Mutating a nanobody against a RidA family protein

Target, a RidA family protein: MPDDERVKALFTEWGFSDAVVTGDTVYLSGVVAALRPGETDLKLAYTRAMDRLGIILGRAGVTWDDVVEMTTYHTDIPGQMPTFKEVKHLYVKAPFPAWTAIGITRLVPDNGITEIKLVAKLPKKKDGSGTP

Starting nanobody binder, numbered sequentially along the chain: EVQLVESGGGQVETGGSLRLSCQASGSTSDILLMAWFRQRPGKEREFVATIVWEDDATTYGSSVKGRFTISRDNAKSTVYLQMNSLKPEDTAVYYCYALIKSSTSWGQGTQVTVSS

Predicted complex (target, then binder):
């Protein structure tokens, strides 16, 4: 059972989109990596969040290679950053996006550990290479 | 790890049709989405079509909507691009892309040439 209908209801209730395309720029809403009940492995939360971001990118006609800016908001940088970096490297390859990482008190979901905000460009502006 | 192999490219006259295939192998149970991109001569890479594995939702680039159809074979980890009403501007190398849990993958591309 996909969660698309539940997610669409949240978009309507809270008044936001998962991505907005304007000109050659794709602005993604932040996606929260969250631990499920009983879950202690941060990699699982991060992988789910990164996979969801990948789907949003793909629906917008871009890929991880087209991301130009990433901002991450962490509830516990010392405890979370090593695992976040490990998972991030599976999706984000050189040339790397601009990245800002910030510590915060909490996220909207109580079980959230990191929120990930992306900006991507449609391929016609990305370095001009025909890289697949 | 997923490897992608495109096939079905070739030459066709304006107004003709071609069907591209992209076969995925390896850890294919982890596929989340597959897509086609293309690069026309002297142009930047362009989005063609996407299919999301979970619900088969599709998205098309504006230049191909109504003419191209992306689909997949449930029994095989294969995605197709049916290209109808082909135009010379559809001439390009077509690349298959996959988003997999914990990775991404690109194919090597297949050439499509549409003659006048």

All structures and effects on binding described here are computed predictions, not measurements.

1. Could the binder mutations p.Leu32Asp, p.Leu33Asn and p.Thr104Val give a tighter predicted hold on the target? Prediction: No, a far looser hold. In CDR1, Leu32 originally rests against target Asp51 and Ile55, and Leu33 against target Gly58. The candidate sits differently: Asp32 forms a salt bridge with target Arg36, Asn33 hydrogen-bonds to target Asp51, and CDR3 residue 104 grazes target Leu44 instead of Trp64. The polar contacts probably cannot replace the leucines' packing. The starting design remains the template, the best so far.

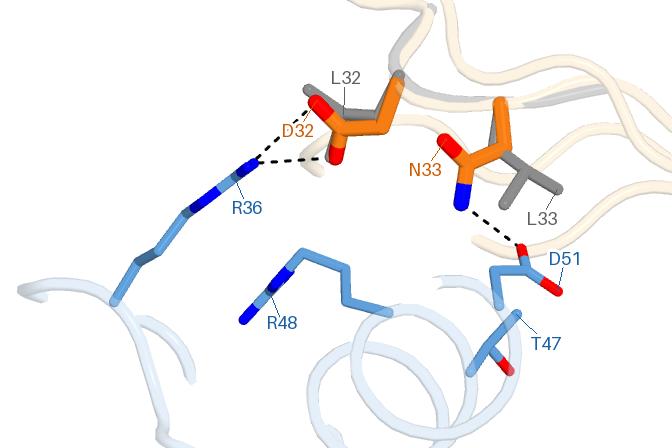
Binder p.Leu33Asn and p.Leu32Asp, with old side chains (gray) overlaid on the new pose, new ones in orange, and target Arg36, Thr47, Arg48 and Asp51 in blue. Each close-up shows one of several predicted models, with close polar atoms joined by dashes; the discussion ignores those that don't recur across predictions.

2. Assume p.Glu54Met and p.Tyr97Glu are introduced. Is binding predicted to drop? Prediction: Yes, sharply. In the template, CDR2 Glu54 only brushes target Met1 and Pro2, while CDR3 Tyr97 lies against target Thr63. The candidate cannot be placed reliably, so its contacts are unknown. Trading an aromatic ring for a charge may be the greater cost, but the effects are not separated. Neither mutation is kept.

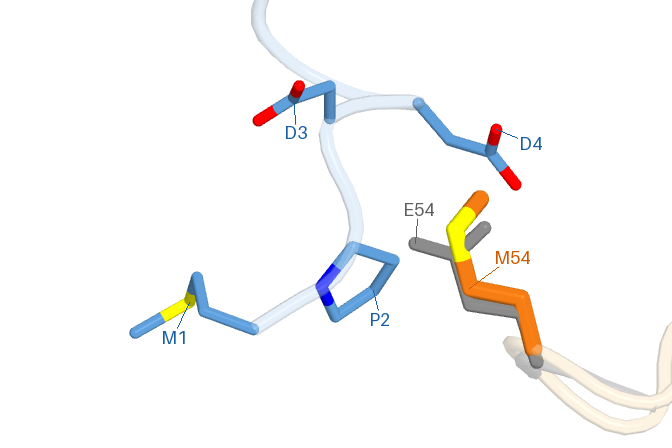
Binder p.Glu54Met, overlaid on the template's pose, near target Met1, Pro2, Asp3 and Asp4.

3. Do p.Val52Thr and p.Thr104Tyr weaken modelled binding? Prediction: No, binding looks about the same. In CDR2, Val52 contacts target Ile55 and Arg59, whereas Thr52 keeps only Arg59 and hydrogen-bonds to it. Binder Tyr104 reaches beyond the threonine to lie against target Trp64, Asp65 and Tyr91, hydrogen-bonding to Asp65, and binder Glu44 gains contact with target Pro123. Losses may offset this: binder Thr50 gives up its hydrogen bond to the target's Gly58 backbone, and binder Lys101 its contact with target Asp51. The template stays.

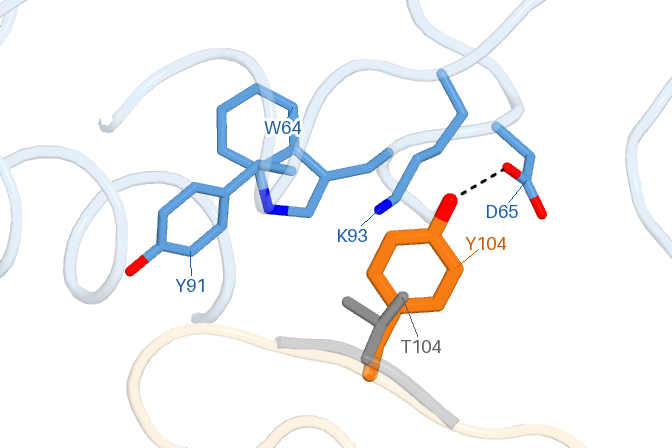
Binder p.Thr104Tyr beside target Trp64, Asp65, Tyr91 and Lys93.

4. With p.Glu54Pro and p.Tyr97Lys, would you expect a stronger or weaker binder? Prediction: Much weaker. No dependable arrangement emerges, and the template stands. Proline may constrain CDR2, and lysine lacks the flat ring that Tyr97 lays against target Thr63. Both charges fare poorly at binder position 97, suggesting that the ring matters, although position 54 changes in both candidates too.

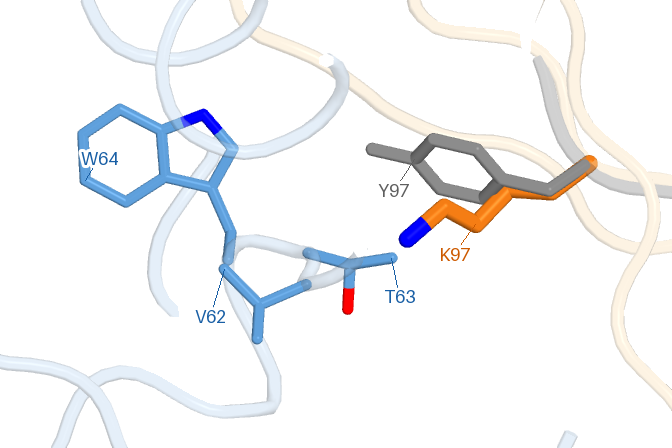
Binder p.Tyr97Lys, overlaid on the template's pose, near target Val62, Thr63 and Trp64.

5. Do p.Val52Tyr, p.Tyr97Thr and p.Leu99Ala sacrifice predicted binding strength? Prediction: Yes, a great deal. In the template's CDR3, Leu99 covers target Gly54 and Ile55, and Tyr97 covers target Thr63. Shrinking both probably removes packing, while a tyrosine at binder position 52 may crowd target Ile55 and Arg59. The candidate's placement is too uncertain to check either idea, and it is set aside.

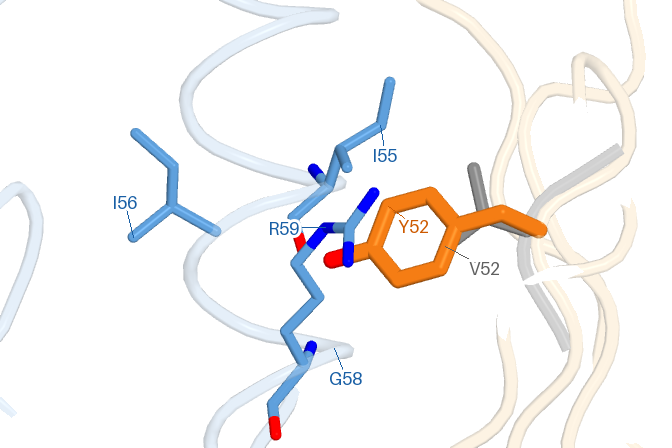
Binder p.Val52Tyr, overlaid on the template's pose, near target Ile55, Ile56, Gly58 and Arg59.

6. What is the expected affinity change for p.Leu33Thr, p.Val52Asp and p.Thr104Val together? Prediction: A large decrease. The candidate finds no clear seat on the target and is dropped. Template Leu33 and Val52 cover Ile55, Gly58 and Arg59 on a target helix, while Thr104 hardly takes part. Aspartate could in principle pair with arginine, but burying polar groups against this helix may cost more than it returns.

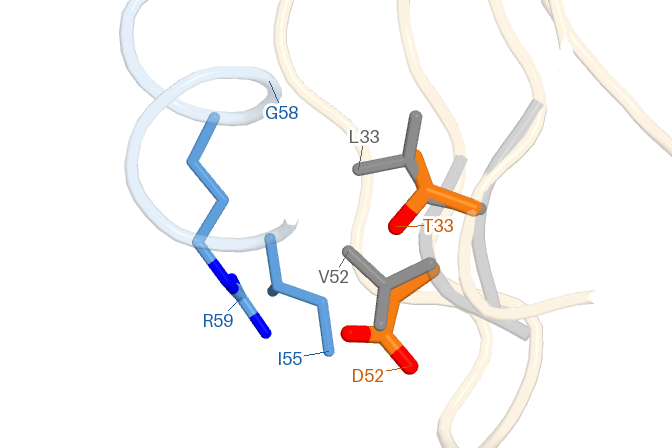
Binder p.Val52Asp and p.Leu33Thr, overlaid on the template's pose, near target Ile55, Gly58 and Arg59.

7. Could p.Ala57Glu, p.Lys101Thr and p.Ser103Gly tighten the computed hold? Prediction: Yes, a tighter hold. In CDR2, Ala57 scarcely reaches target Arg59, but the longer, negatively charged Glu57 forms a salt bridge with it. In CDR3, Thr101 rests on target Asp51 as the lysine does, and residue 103 still only skims target Leu90 and Tyr91. The bridge is a plausible contributor, though no mutation is tested alone. This candidate becomes the template.

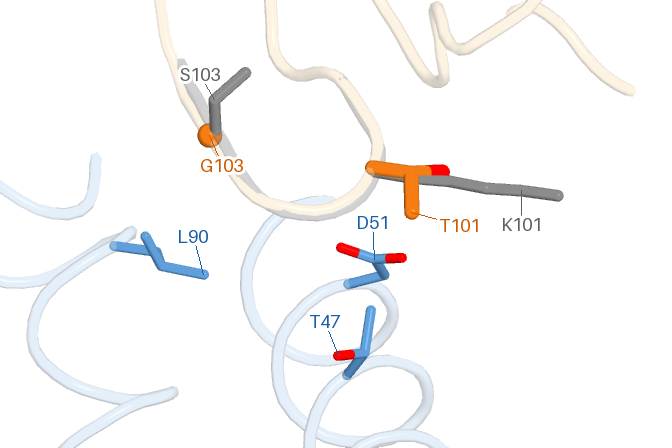
Binder p.Lys101Thr and p.Ser103Gly beside target Thr47, Asp51 and Leu90.

8. Assume p.Ser102Leu is introduced. Is binding predicted to drop? Prediction: No, it stays about level. This CDR3 residue keeps its backbone hydrogen bond to target Tyr91, and leucine adds contact with target Thr47 and Leu90. Extra nonpolar contact alone appears to bring little here, and the template keeps its serine.

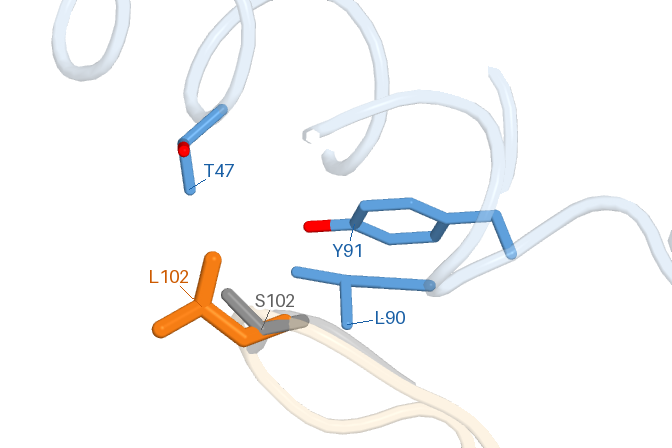
Binder p.Ser102Leu beside target Thr47, Leu90 and Tyr91.

9. Do p.Ile100Val and p.Ser102Gln weaken modelled binding? Prediction: No, they strengthen it. Binder Gln102 retains the backbone bond to target Tyr91 and, like leucine, reaches target Thr47 and Leu90. Its amide also hydrogen-bonds to Thr47, which may be the difference. Binder residue 100 remains in marginal contact with target Asp51 and Tyr91. The gain comes despite lost packing of binder Tyr95 and Thr101 against target Pro132 and Asp51, respectively. Both mutations enter the template.

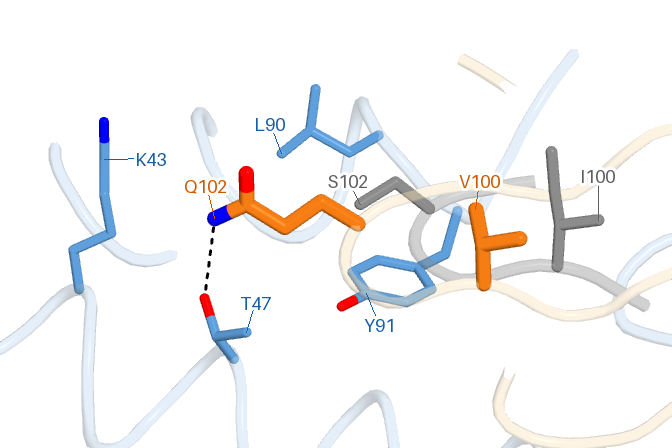
Binder p.Ser102Gln and p.Ile100Val beside target Lys43, Thr47, Leu90 and Tyr91.

10. With p.Glu57Ser and p.Gln102Ser, would you expect a stronger or weaker binder? Prediction: Far weaker. The modelled complex is unreliable, so the explanation rests on the old contacts. Short, neutral serines probably replace neither Glu57's salt bridge to target Arg59 nor Gln102's reach to target Thr47 and Leu90. The template is unchanged.

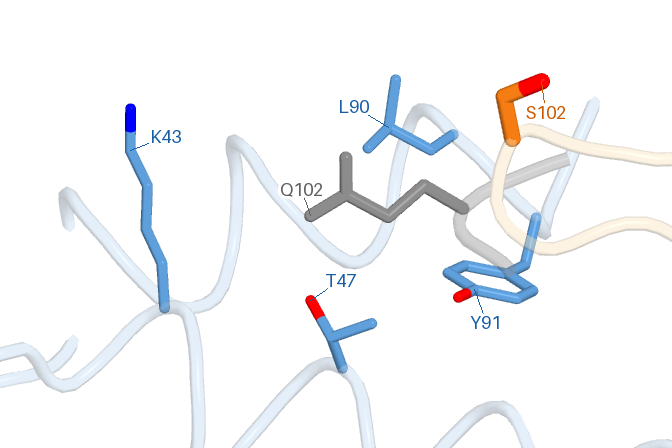
Binder p.Gln102Ser with target Lys43, Thr47, Leu90 and Tyr91.

11. Does p.Trp53Phe sacrifice predicted binding strength? Prediction: No, strength is roughly preserved. Neither aromatic side chain at this CDR2 position makes lasting contact with the target, which may be why the smaller ring is tolerated. The template retains Trp53.

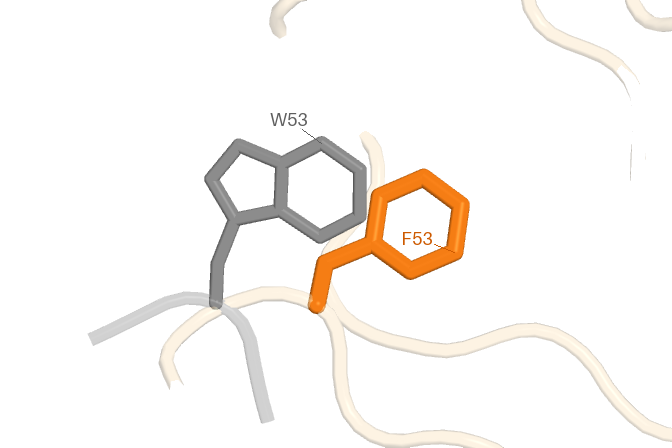
Binder p.Trp53Phe, with no target residue near enough to draw.

12. What is the expected affinity change for p.Thr101Asn with p.Thr104Arg? Prediction: A large decrease. Template Thr101 hydrogen-bonds to target Asp51, and Thr104 just brushes target Trp64. Asparagine may disturb that bond, or arginine's charge may be poorly accommodated. Size alone is less persuasive, given the tyrosine tolerated in candidate 3. Without a trustworthy placement the cause stays open, and neither mutation is kept.

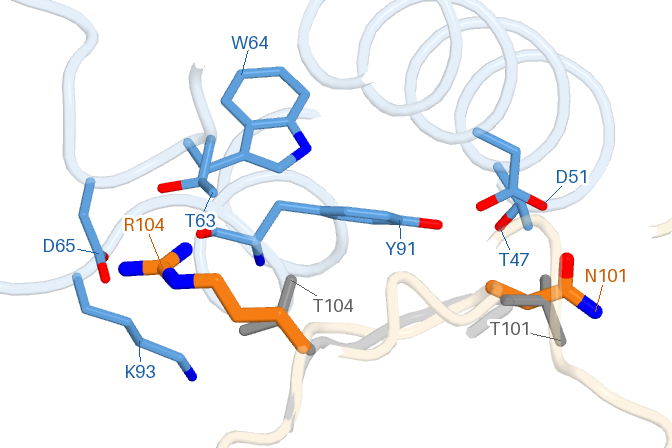
Binder p.Thr104Arg and p.Thr101Asn, overlaid on the template's pose, near target residues including Asp51, Trp64, Asp65 and Lys93.

13. Could p.Asp30Lys give the binder a tighter predicted hold? Prediction: Yes, a tighter hold. This CDR1 residue has no consistent target contact before or after, so its own contacts do not explain the gain. Elsewhere, binder Leu99 now meets target Tyr91, and binder Thr101 regains its packing against target Asp51. The charge reversal might act indirectly, through loop shape or longer-range electrostatics. Lys30 joins the template.

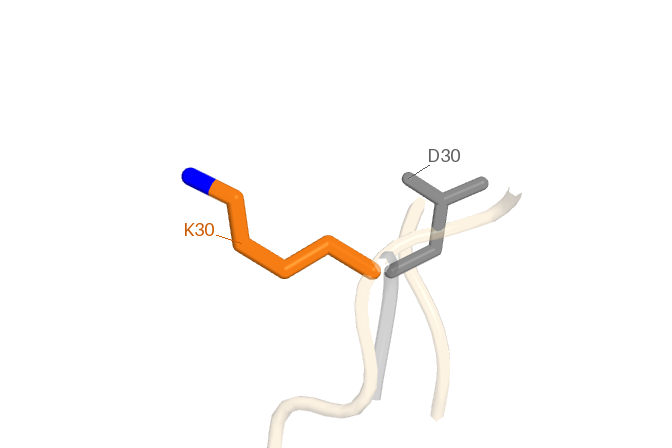
Binder p.Asp30Lys, with no target residue within drawing range.

14. Assume p.Thr104Asn is introduced. Is binding predicted to drop? Prediction: No, it stays about level. Binder Thr104 lightly touches target Trp64 and Leu90, whereas Asn104 hydrogen-bonds to the backbone of target Tyr91. Binder Leu99 loses contact with that same tyrosine, perhaps cancelling the benefit. The template keeps Thr104.

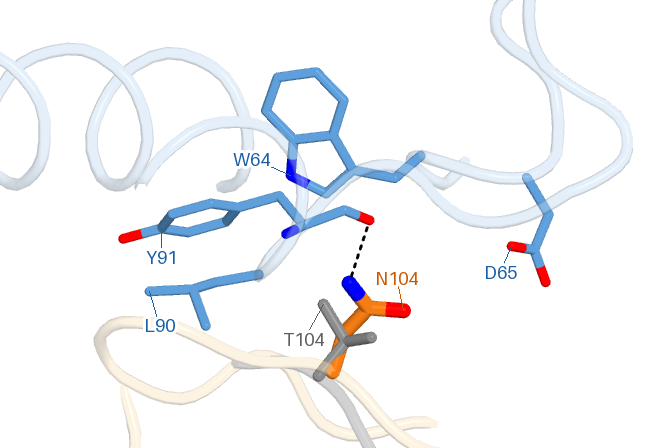
Binder p.Thr104Asn beside target Trp64, Asp65, Leu90 and Tyr91.

15. Does p.Gln102Ser alone weaken modelled binding? Prediction: Yes, it does. Binder Ser102 makes backbone hydrogen bonds to target Asp51 and Tyr91, but lacks glutamine's bond to target Thr47 and its packing against Thr47 and Leu90. Binder Thr101 also loses its bond and packing with target Asp51. This isolates the value of Gln102, which stays. The steeper fall in candidate 10 suggests that binder Glu57 matters too, although the templates differ at position 30.

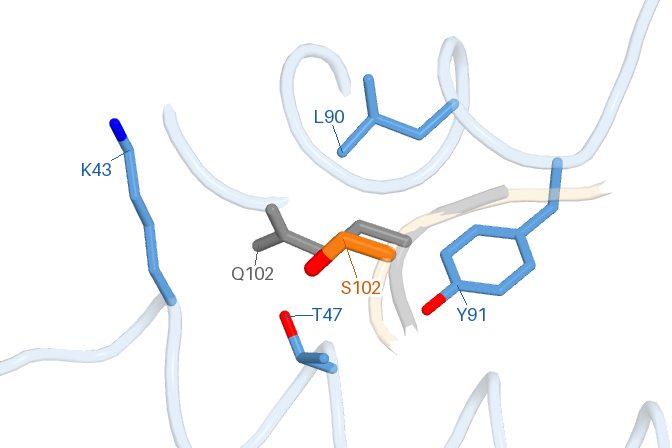
Binder p.Gln102Ser beside target Lys43, Thr47, Leu90 and Tyr91.

Candidate 13 is the best overall, with a confidently modelled interface and far better predicted binding than the start. It carries p.Asp30Lys, p.Ala57Glu, p.Ile100Val, p.Lys101Thr, p.Ser102Gln and p.Ser103Gly.

Final sequence: EVQLVESGGGQVETGGSLRLSCQASGSTSKILLMAWFRQRPGKEREFVATIVWEDDETTYGSSVKGRFTISRDNAKSTVYLQMNSLKPEDTAVYYCYALVTQGTSWGQGTQVTVSS

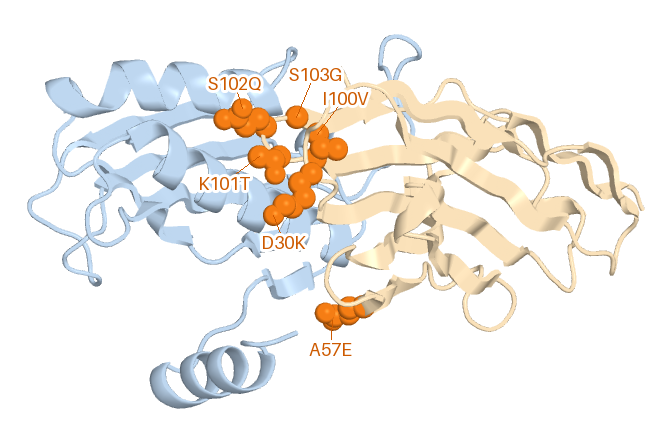
The final complex, with the target pale blue, the binder pale orange and side chains that differ from the start as orange spheres.

The predictions favor a nonpolar core, with binder Leu32, Leu33, Val52 and Leu99 covering the target helix around Gly54, Ile55 and Gly58. Beside it, the binder's aromatic Phe37, Phe47, Tyr97 and Trp106 cover the target loop at Gly61 and Thr63. Framework Trp106 and Glu44, both untested, hydrogen-bond to target Asp65 and the Lys124 backbone, respectively.

Around that core, they favor matched polar partners: acidic binder residues 55 and 57 for target Arg59, threonine at 101 for target Asp51, and glutamine at 102, which both packs and hydrogen-bonds at target Thr47. Lysine is preferred to aspartate at binder position 30, while added contacts at 104 bring no clear gain. They disfavor making the core smaller or charged and combining binder Asn101 with Arg104, though that evidence comes from grouped mutations, and they disfavor shortening Gln102 to serine.